The surface this nanobody covers on its target, a YbjN domain-containing protein from Alphaproteobacteria, is a stretch of beta strands and neighbouring loops, where aromatic and aliphatic side chains lie among many charged ones. All structures here are computed models, and the binding outcomes are predictions drawn from them, not measurements.

Target sequence: MKHTKVENLDIPYNPLDVIEDIIISNGWEFERDKNKNLHVEVGGNWCEYQLSFGYNEANNIIYISCALDIRISQQKHKEVFSLLAKINEKLTLGHFEVWLEDGWPIYRCSIPFTPNLQLCKKQIERISALTLEECDKFYPAFQFLAWGDKDANESIRNLMLETKGEV

Starting binder: QVQLQESGGGLVQPGGSLRLSCAASGSDLKFDIAGWYRQVPGKERELVATISPGGKTEFADSARGRFTISRGNAKNTVYLQMNNLKPEDTAVYYCWSLSLGEEVESTWGQGTQVTVSS

In silico complex, binder last:
């Protein structure tokens, strides 16, 4: 049980600093907020998304979040819960949530990381792409739920959620 | 901890204008979804207007065409310009924000009274 002493710095690092360097190397636009979270603007099929990266140091967890720019009214709470259950069972990574007081759908993914290991650029890029893919895939489901009363000719809302035959 | 403080409410005659301000601390509103809700006593809060980080705005039908929402990033403030006010606009107006990052945080201000009376 012997390891050669490594002369790397023992300086704690915030993994968001590594993510920032990756973003810079790709020429993407970003900004930091007062709490050091990273905000990256990325074009999607439905809108310009803002991917937000946060870091919980106590648990060594990186958070990726994306709020959809769709508000769902409080009158649709039952429909929101049903939609979330159906969508989330289809996801392999992350989840959608809706804050009931304000009705905004948010995709959120938690990524544990091991201190002193370098983050892999390709993994961060892959997780970011998956986040955008899931947001693009399910954006219209939330959109139809939000506008169902106003667009009665779109009676396909039940079909948006992959109505399955029995398996 | 995000904190929001509204100002600019008051008494105004029908047809008048008011500008509400919402100053934030503990977050950068530039990166938040932010907005204004209002509440008449005995009723639920209702959306008035929102603004996304990208600048996309949304308005309740009752406000569309009369109200404008904007962001003053240098002052970390969100504004609601209310024109052509009607007695039906009388309510307590609340600033709201949704912050993302390490924690998702939905925050409400204390509210400011707007009264439109003839």
């Amino acid at each position: 049980m012997k390891h050669t002493k490594v002369e790397n710095l023992d300086i704690p690092y915030n993994p968001l600093d590594v993510i920032e360097d990756i973003i810079i190397s790709n020429g993407w636009e970003f900004e930091r907020d007062k709490n050091k979270n990273l905000h990256v603007e990325v074009g999607g099929n439905w809108c310009e998304y803002q991917l937000s990266f946060g870091y919980n140091e106590a648990n060594n967890i990186i958070y990726i979040s994306c709020a959809l720019d769709i508000r769902i009214s409080q009158q649709k709470h039952k429909e929101v819960f049903s939609l979330l259950a159906k969508i989330n069972e289809k996801l392999t990574l992350g989840h959608f949530e809706v804050w009931l007081e304000d009705g905004w759908p948010i995709y959120r993914c938690s990524i544990p990381f091991t201190p002193n290991l370098q983050l892999c650029k390709k993994q961060i890029e892959r997780i970011s792409a998956l986040t955008l893919e899931e947001c693009d895939k399910f954006y219209p489901a939330f959109q139809f739920l939000a506008w169902g009363d106003k667009d009665a000719n779109e009676s396909i809302r039940n079909l948006m959620l992959e109505t399955k035959g029995e398996v | 901890q995000v904190q929001l403080q509204e100002s600019g409410g008051g008494l105004v005659q029908p047809g008048g204008s008011l500008r509400l301000s919402c100053a934030a601390s503990g977050s950068d509103l530039k990166f938040d979804i932010a907005g204004w809700y209002r509440q008449v006593p005995g009723k639920e809060r209702e959306l008035v207007a929102t603004i996304s980080p990208g600048g996309k705005t949304e308005f309740a039908d009752s406000a569309r065409g009369r109200f404008t929402i904007s962001r003053g990033n240098a002052k970390n403030t969100v504004y609601l310009q209310m024109n052509n006010l009607k007695p039906e606009d009388t309510a307590v107006y609340y600033c709201w924000s949704l912050s993302l990052g390490e924690e998702v945080e939905s925050t409400w201000g204390q509210g400011t009274q707007v009264t439109v009376s003839s």

Numbering is sequential along each chain, with no antibody scheme. Each variant is compared with the baseline, the best design so far, which is initially the starting binder.

What do G26L and F31V do in the binder's CDR1?

Prediction: They are expected to reduce affinity greatly. In the baseline, Gly26 makes a backbone hydrogen bond to target Asn35, and Phe31 lies against target Glu31, Arg32, Asp33 and His39. The variant has no reliable pose. Valine may be too small to replace the ring, though either edit could be responsible.

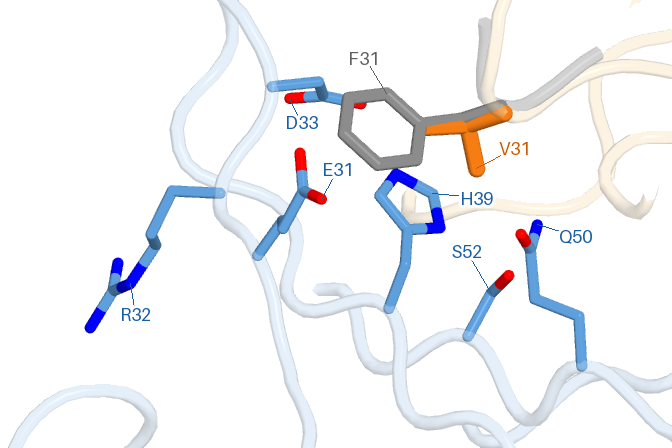
F31V, laid onto the baseline pose near target Glu31, Asp33 and His39, with the old side chain gray, the new one orange and target residues blue. Only one of the repeated predictions is pictured each time, with dashes for its possible hydrogen bonds; some don't hold up in repeat predictions, and the text doesn't count them.

How do L98W and G101N fare in CDR3?

Prediction: A large drop in affinity is expected. Binder Leu98 touches target Trp104 and Ile106, while the Gly101 backbone bonds to target Arg108. Both replacements add bulk that may not fit, but the modelled complex is too uncertain to show this.

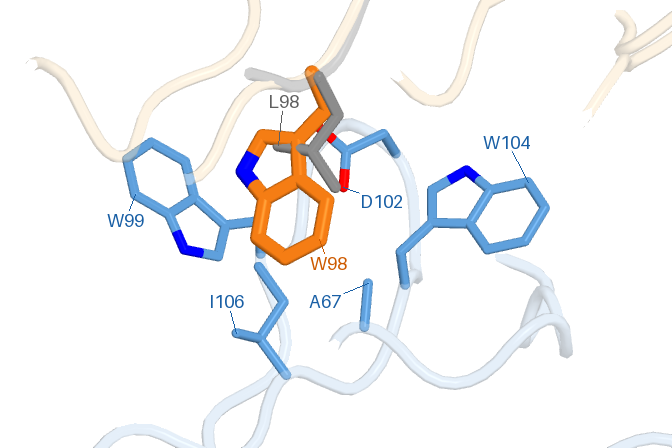
L98W, laid onto the baseline pose beside target Trp99, Trp104 and Ile106.

What about K30T in CDR1 with G101Y?

Prediction: This pair is expected to reduce affinity sharply. Threonine cannot reproduce the salt bridge from binder Lys30 to target Glu31, and tyrosine lacks glycine's backbone freedom. With no dependable pose, both remain possible causes.

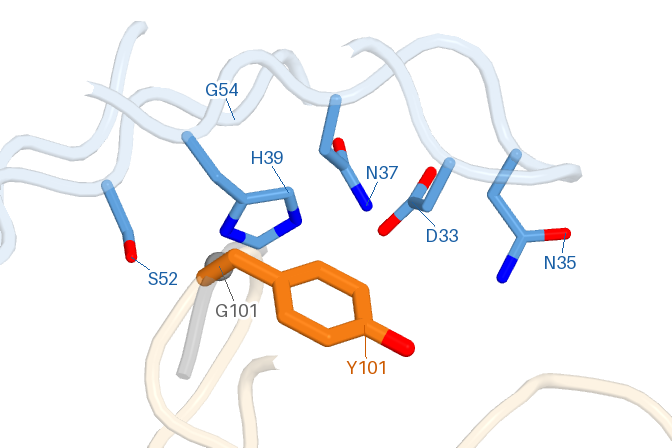
G101Y with target Asn35, Asn37 and His39.

What happens with E102F and S106Y in CDR3?

Prediction: These edits are expected to enhance affinity, and both enter the baseline. Binder Glu102 lies against target Tyr55, Asn56 and Tyr63. In a shifted pose, Phe102 meets Asn56, Ile61 and Tyr63, with backbone hydrogen bonds to Tyr63 and Arg108. A ring plausibly suits this partly hydrophobic patch better than a charge. Binder Tyr106 keeps serine's contact with target Trp99 and trades a bond to Asp102 for contact with Glu101, so neither edit earns sole credit.

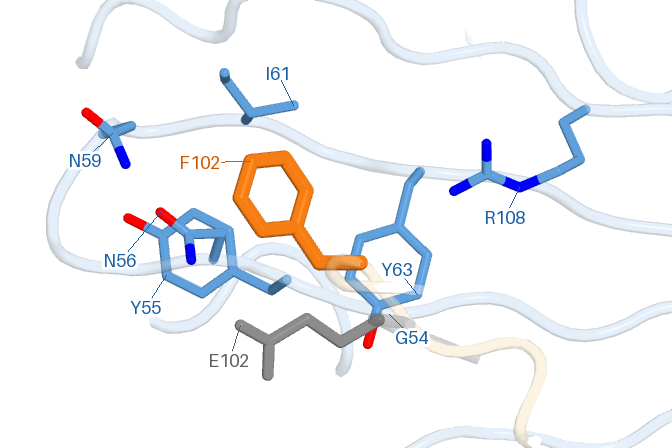
E102F with target Asn56, Ile61 and Tyr63.

How does the binder respond to G54Y in CDR2 and F102Y?

Prediction: Affinity is expected to fall. Binder Tyr54 gains contacts with target Tyr49, Gln50, Ala67 and Asp69, where glycine only grazes Gln50. Tyr102, however, loses target Ile61 and Tyr63 and scarcely reaches Asn56. New contacts in one loop apparently fail to offset losses in another.

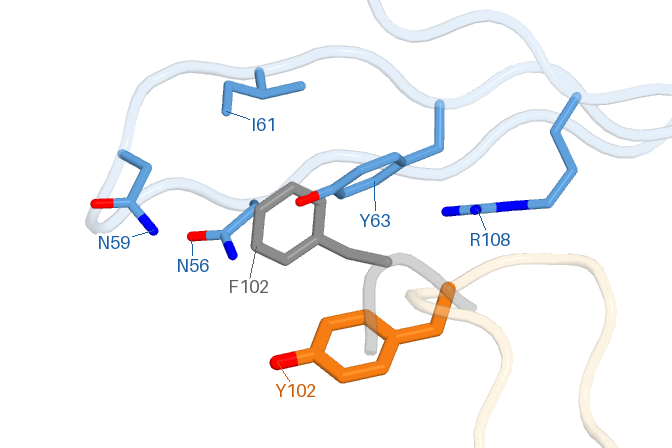
F102Y with target Asn56, Ile61 and Tyr63.

What follows from F31K together with E58V in CDR2?

Prediction: The variant is expected to reduce affinity greatly. It cannot be placed reliably on the target. It gives up the ring beside target His39 and the glutamate against target Arg71 and Trp104, and either loss could matter.

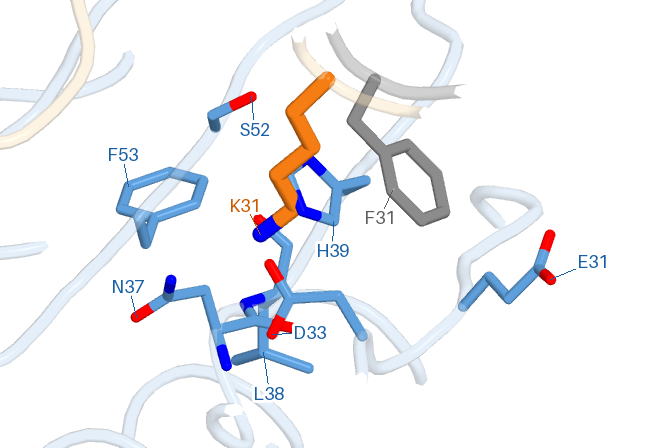
F31K, laid onto the baseline pose near target Glu31, Asp33 and His39.

What do W96H and V104T bring to CDR3?

Prediction: Enhanced affinity is expected, and both edits are carried forward. Where binder Trp96 rests against target Asp102, His96 forms a hydrogen bond. Thr104 retains valine's contact with target Trp99 but not its packing against Arg108. Small polar groups may suit these charged surroundings, though the two effects are not separated.

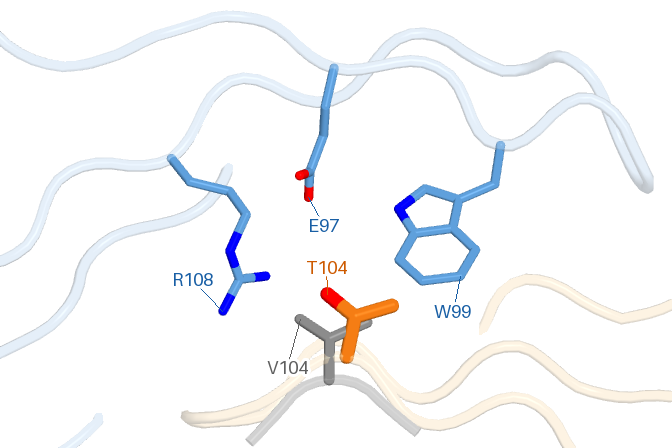
V104T with target Glu97, Trp99 and Arg108.

How do G54E in CDR2 and L100E in CDR3 play out?

Prediction: They are expected to reduce affinity severely. No trustworthy pose emerges. Binder Leu100 normally touches target Ile106, and placing a charge against that hydrophobic side chain is probably costly. Glu54 also adds negative charge near an already acidic surface.

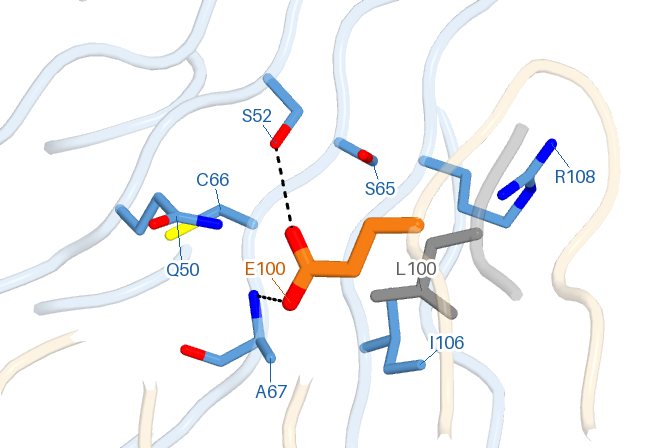
L100E with target Ala67, Ile106 and Arg108.

What comes of A34D in CDR1 and S52L in CDR2?

Prediction: Affinity is expected to stay about the same, so the baseline stands. Binder Asp34 loses alanine's faint contact with target Asp102. Leu52 keeps serine's contact with target Trp104 and adds Asp69, which also gains a salt bridge to binder Lys56. These additions bring no clear net benefit.

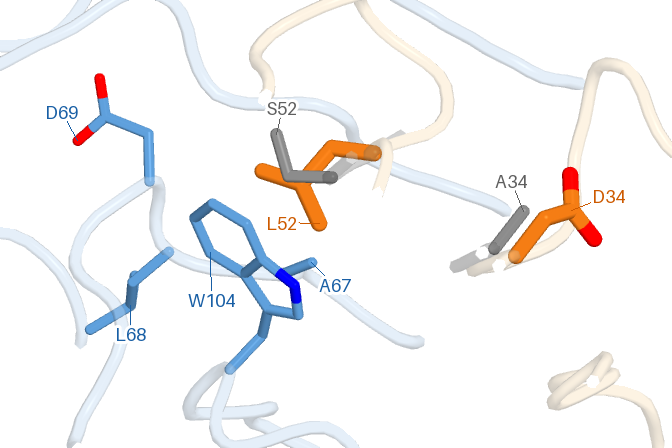
S52L and A34D with target Asp69 and Trp104.

What if F31M is paired with P53I in CDR2?

Prediction: Much lower affinity is expected. Binder Pro53 sits against target Gln50 and Ala67, and Phe31 against Glu31, Asp33 and His39. The variant's placement is uncertain, but losing proline's rigidity or phenylalanine's flat face could unsettle these loops.

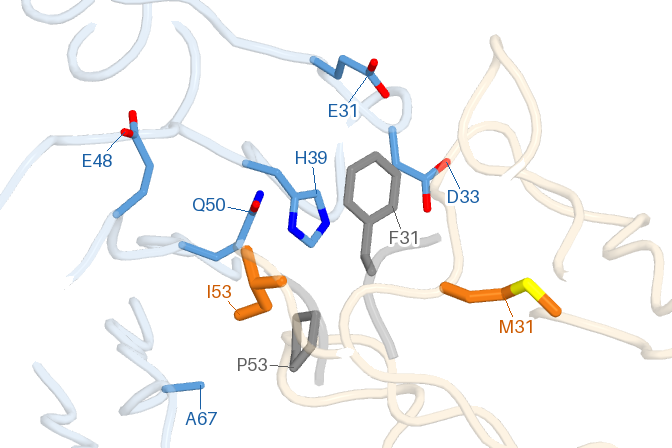
P53I and F31M with target His39, Gln50 and Ala67.

How do K30I and I33L affect CDR1?

Prediction: Together they are expected to reduce affinity greatly. Binder Ile30 loses the salt bridge to target Glu31, and Leu33 keeps target Trp104 and Ile106 but loses Asp102. Binder Lys75 picks up Glu31, apparently without making up the difference.

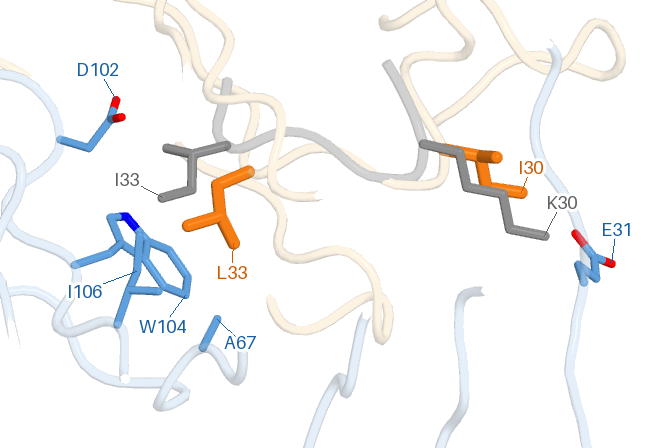
I33L and K30I with target Glu31, Asp102, Trp104 and Ile106.

And K30Y with F102H?

Prediction: This combination is expected to reduce affinity. Binder Tyr30 only brushes target Glu31, which again pairs with binder Lys75. His102 keeps target Tyr63 but loses Asn56, Ile61 and the backbone bonds, suggesting that it fills the patch less well than phenylalanine.

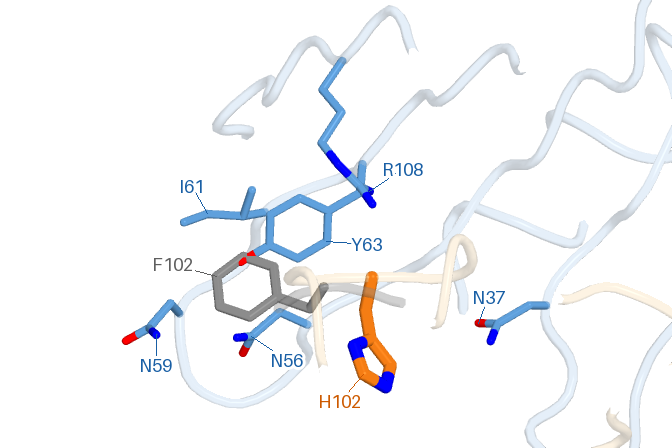
F102H with target Asn56, Ile61 and Tyr63.

Where do G54D and G101P lead?

Prediction: A steep reduction in affinity is expected. The pose shifts, binder Asp54 forms a salt bridge with target Arg71, and Pro101 touches target Ser65 while keeping the backbone bond to Arg108. The cost may lie elsewhere, as binder Tyr37 and Thr50 lose their original hydrogen bonds to the target's Glu101 backbone and Trp104, respectively.

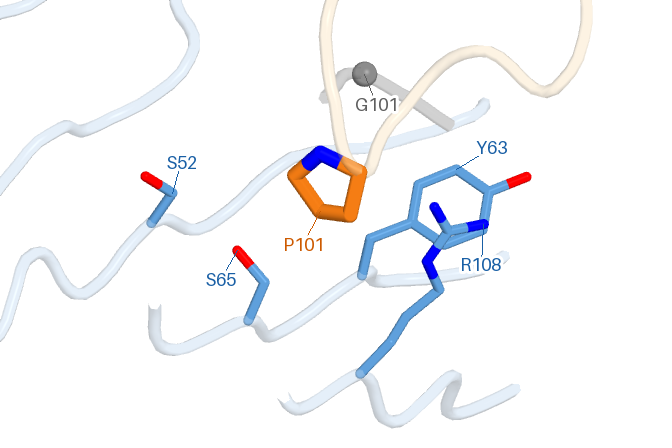
G101P with target Ser65 and Arg108.

What is the effect of L100I and G101R?

Prediction: They are expected to reduce affinity sharply. Binder Ile100 preserves the contact with target Ile106, but Arg101 meets target Asn37 and loses the backbone bond to Arg108. Neighbouring Phe102 also leaves target Ile61, hinting that this part of CDR3 is displaced.

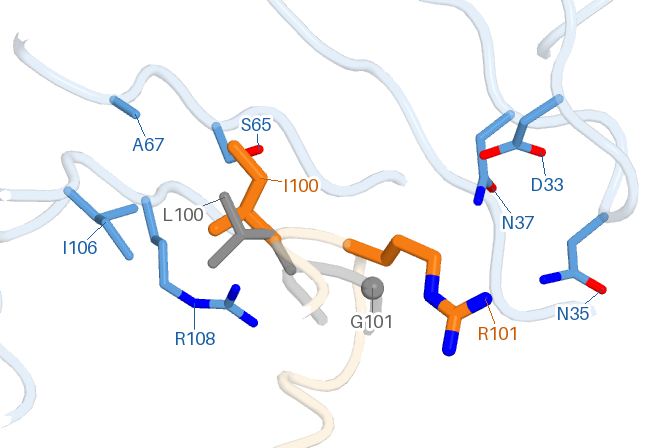
L100I and G101R with target Asn37, Ile106 and Arg108.

How does S52G fare alongside Y106S?

Prediction: The pair is expected to enhance affinity and joins the baseline. Binder Gly52 largely withdraws from target Trp104, while Pro53 gains contact with that ring, perhaps because there is now room. The restored Ser106 touches target Trp99 in place of tyrosine's Glu101 and Asp102, and binder Trp108 settles against Glu101. Either rearrangement could supply the gain.

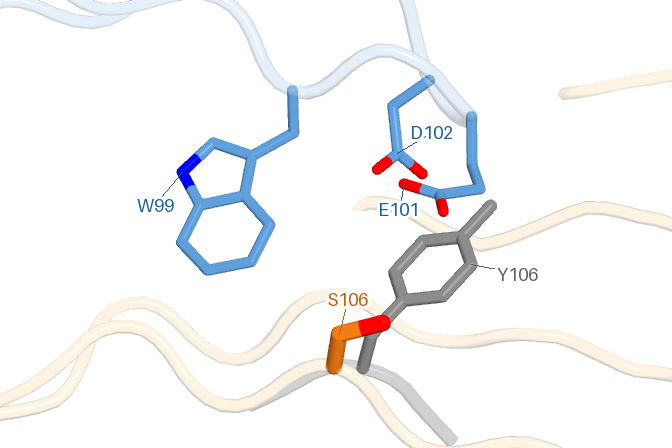
Y106S with target Trp99, Glu101 and Asp102.

What about G54S and H96F?

Prediction: Affinity is expected to drop greatly. Binder Ser54, like glycine, hardly reaches the target. Phe96 touches target Asp102 but cannot supply histidine's hydrogen bond, a plausible cost. The contact between binder Pro53 and target Trp104 also disappears.

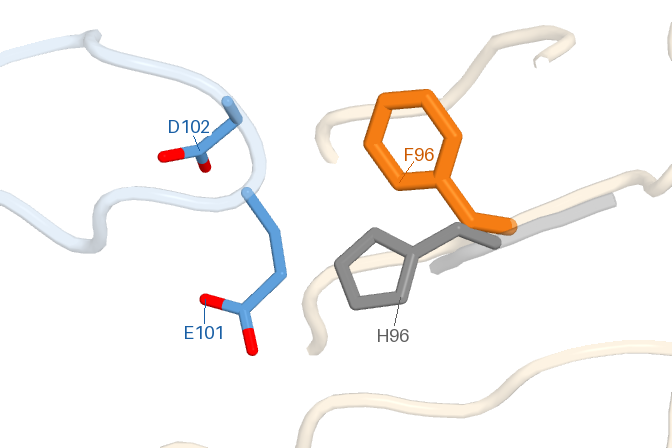
H96F with target Glu101 and Asp102.

What do L98Y and F102W do in CDR3?

Prediction: They are expected to reduce affinity by a wide margin. Binder Tyr98 gives up leucine's contact with target Asp102 but hydrogen bonds to Glu97 and Trp99. Trp102 spreads toward target Gly54 and Tyr55, losing Ile61 and the backbone bonds to Tyr63 and Arg108. The larger rings may push the loop out of register.

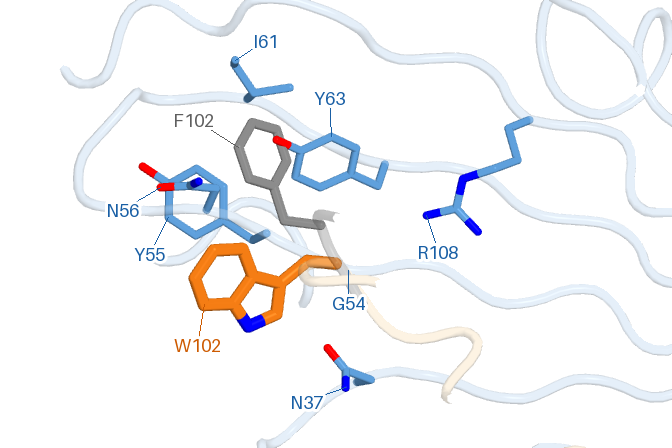
F102W with target Tyr55, Ile61, Tyr63 and Arg108.

How do P53Y and L100Q compare with the baseline?

Prediction: Reduced affinity is expected. Binder Tyr53 keeps target Ala67 and Trp104 and exchanges Asp69 for Gln50 and Ile106, while Gln100 still touches Ile106. The contacts alone do not explain the decline.

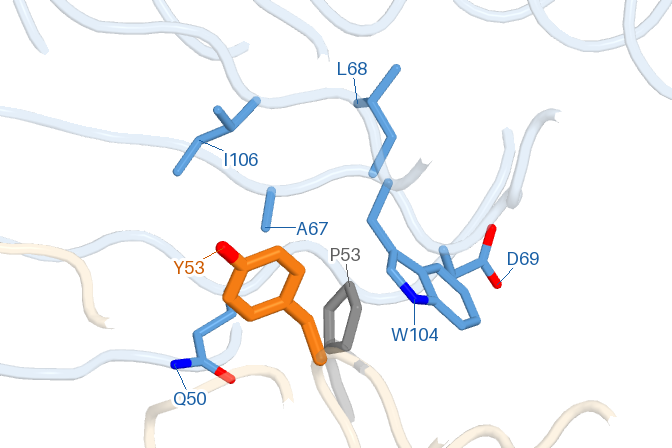
P53Y with target Gln50, Ala67, Trp104 and Ile106.

The best design overall carries S52G, W96H, E102F and V104T, with position 106 back to serine. Its modelled interface is confident, and its predicted affinity is far better than the starting binder's.

Final sequence: QVQLQESGGGLVQPGGSLRLSCAASGSDLKFDIAGWYRQVPGKERELVATIGPGGKTEFADSARGRFTISRGNAKNTVYLQMNNLKPEDTAVYYCHSLSLGFETESTWGQGTQVTVSS

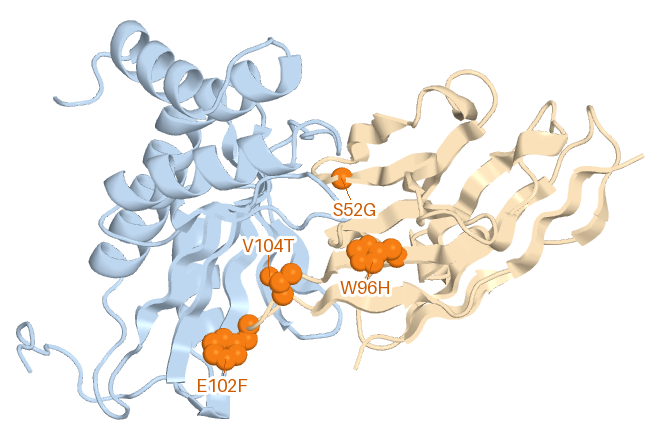
The whole final complex, with the target pale blue, the binder pale orange and side chains that differ from the start as orange spheres.

What does this target want from a binder? Because the edits come in pairs, preferences at single positions are inferences. In CDR3, the predictions favor phenylalanine at 102 against target Asn56, Ile61 and Tyr63, preceded by a glycine whose backbone bonds to target Arg108 and a leucine against target Ile106. Leucine also suits position 98. Polar partners are favored beside the target's charges: His96 bonds to target Asp102, and in the final model Thr104 bonds to target Glu97 and Arg108.

In CDR1, the predictions favor Lys30 for its salt bridge to target Glu31, and Phe31 for its flat face against target Asp33 and His39. Around target Trp104, they favor the compact group of binder Ile33, Thr50 and Pro53, with glycine at 52 and 54.

They disfavor replacing Gly101, putting a polar or charged side chain at 100, enlarging Leu98 to an aromatic ring, or exchanging Phe102 for tyrosine, histidine or tryptophan. Extra bulk is best avoided wherever it buys new contacts at the expense of CDR3's backbone hydrogen bonds.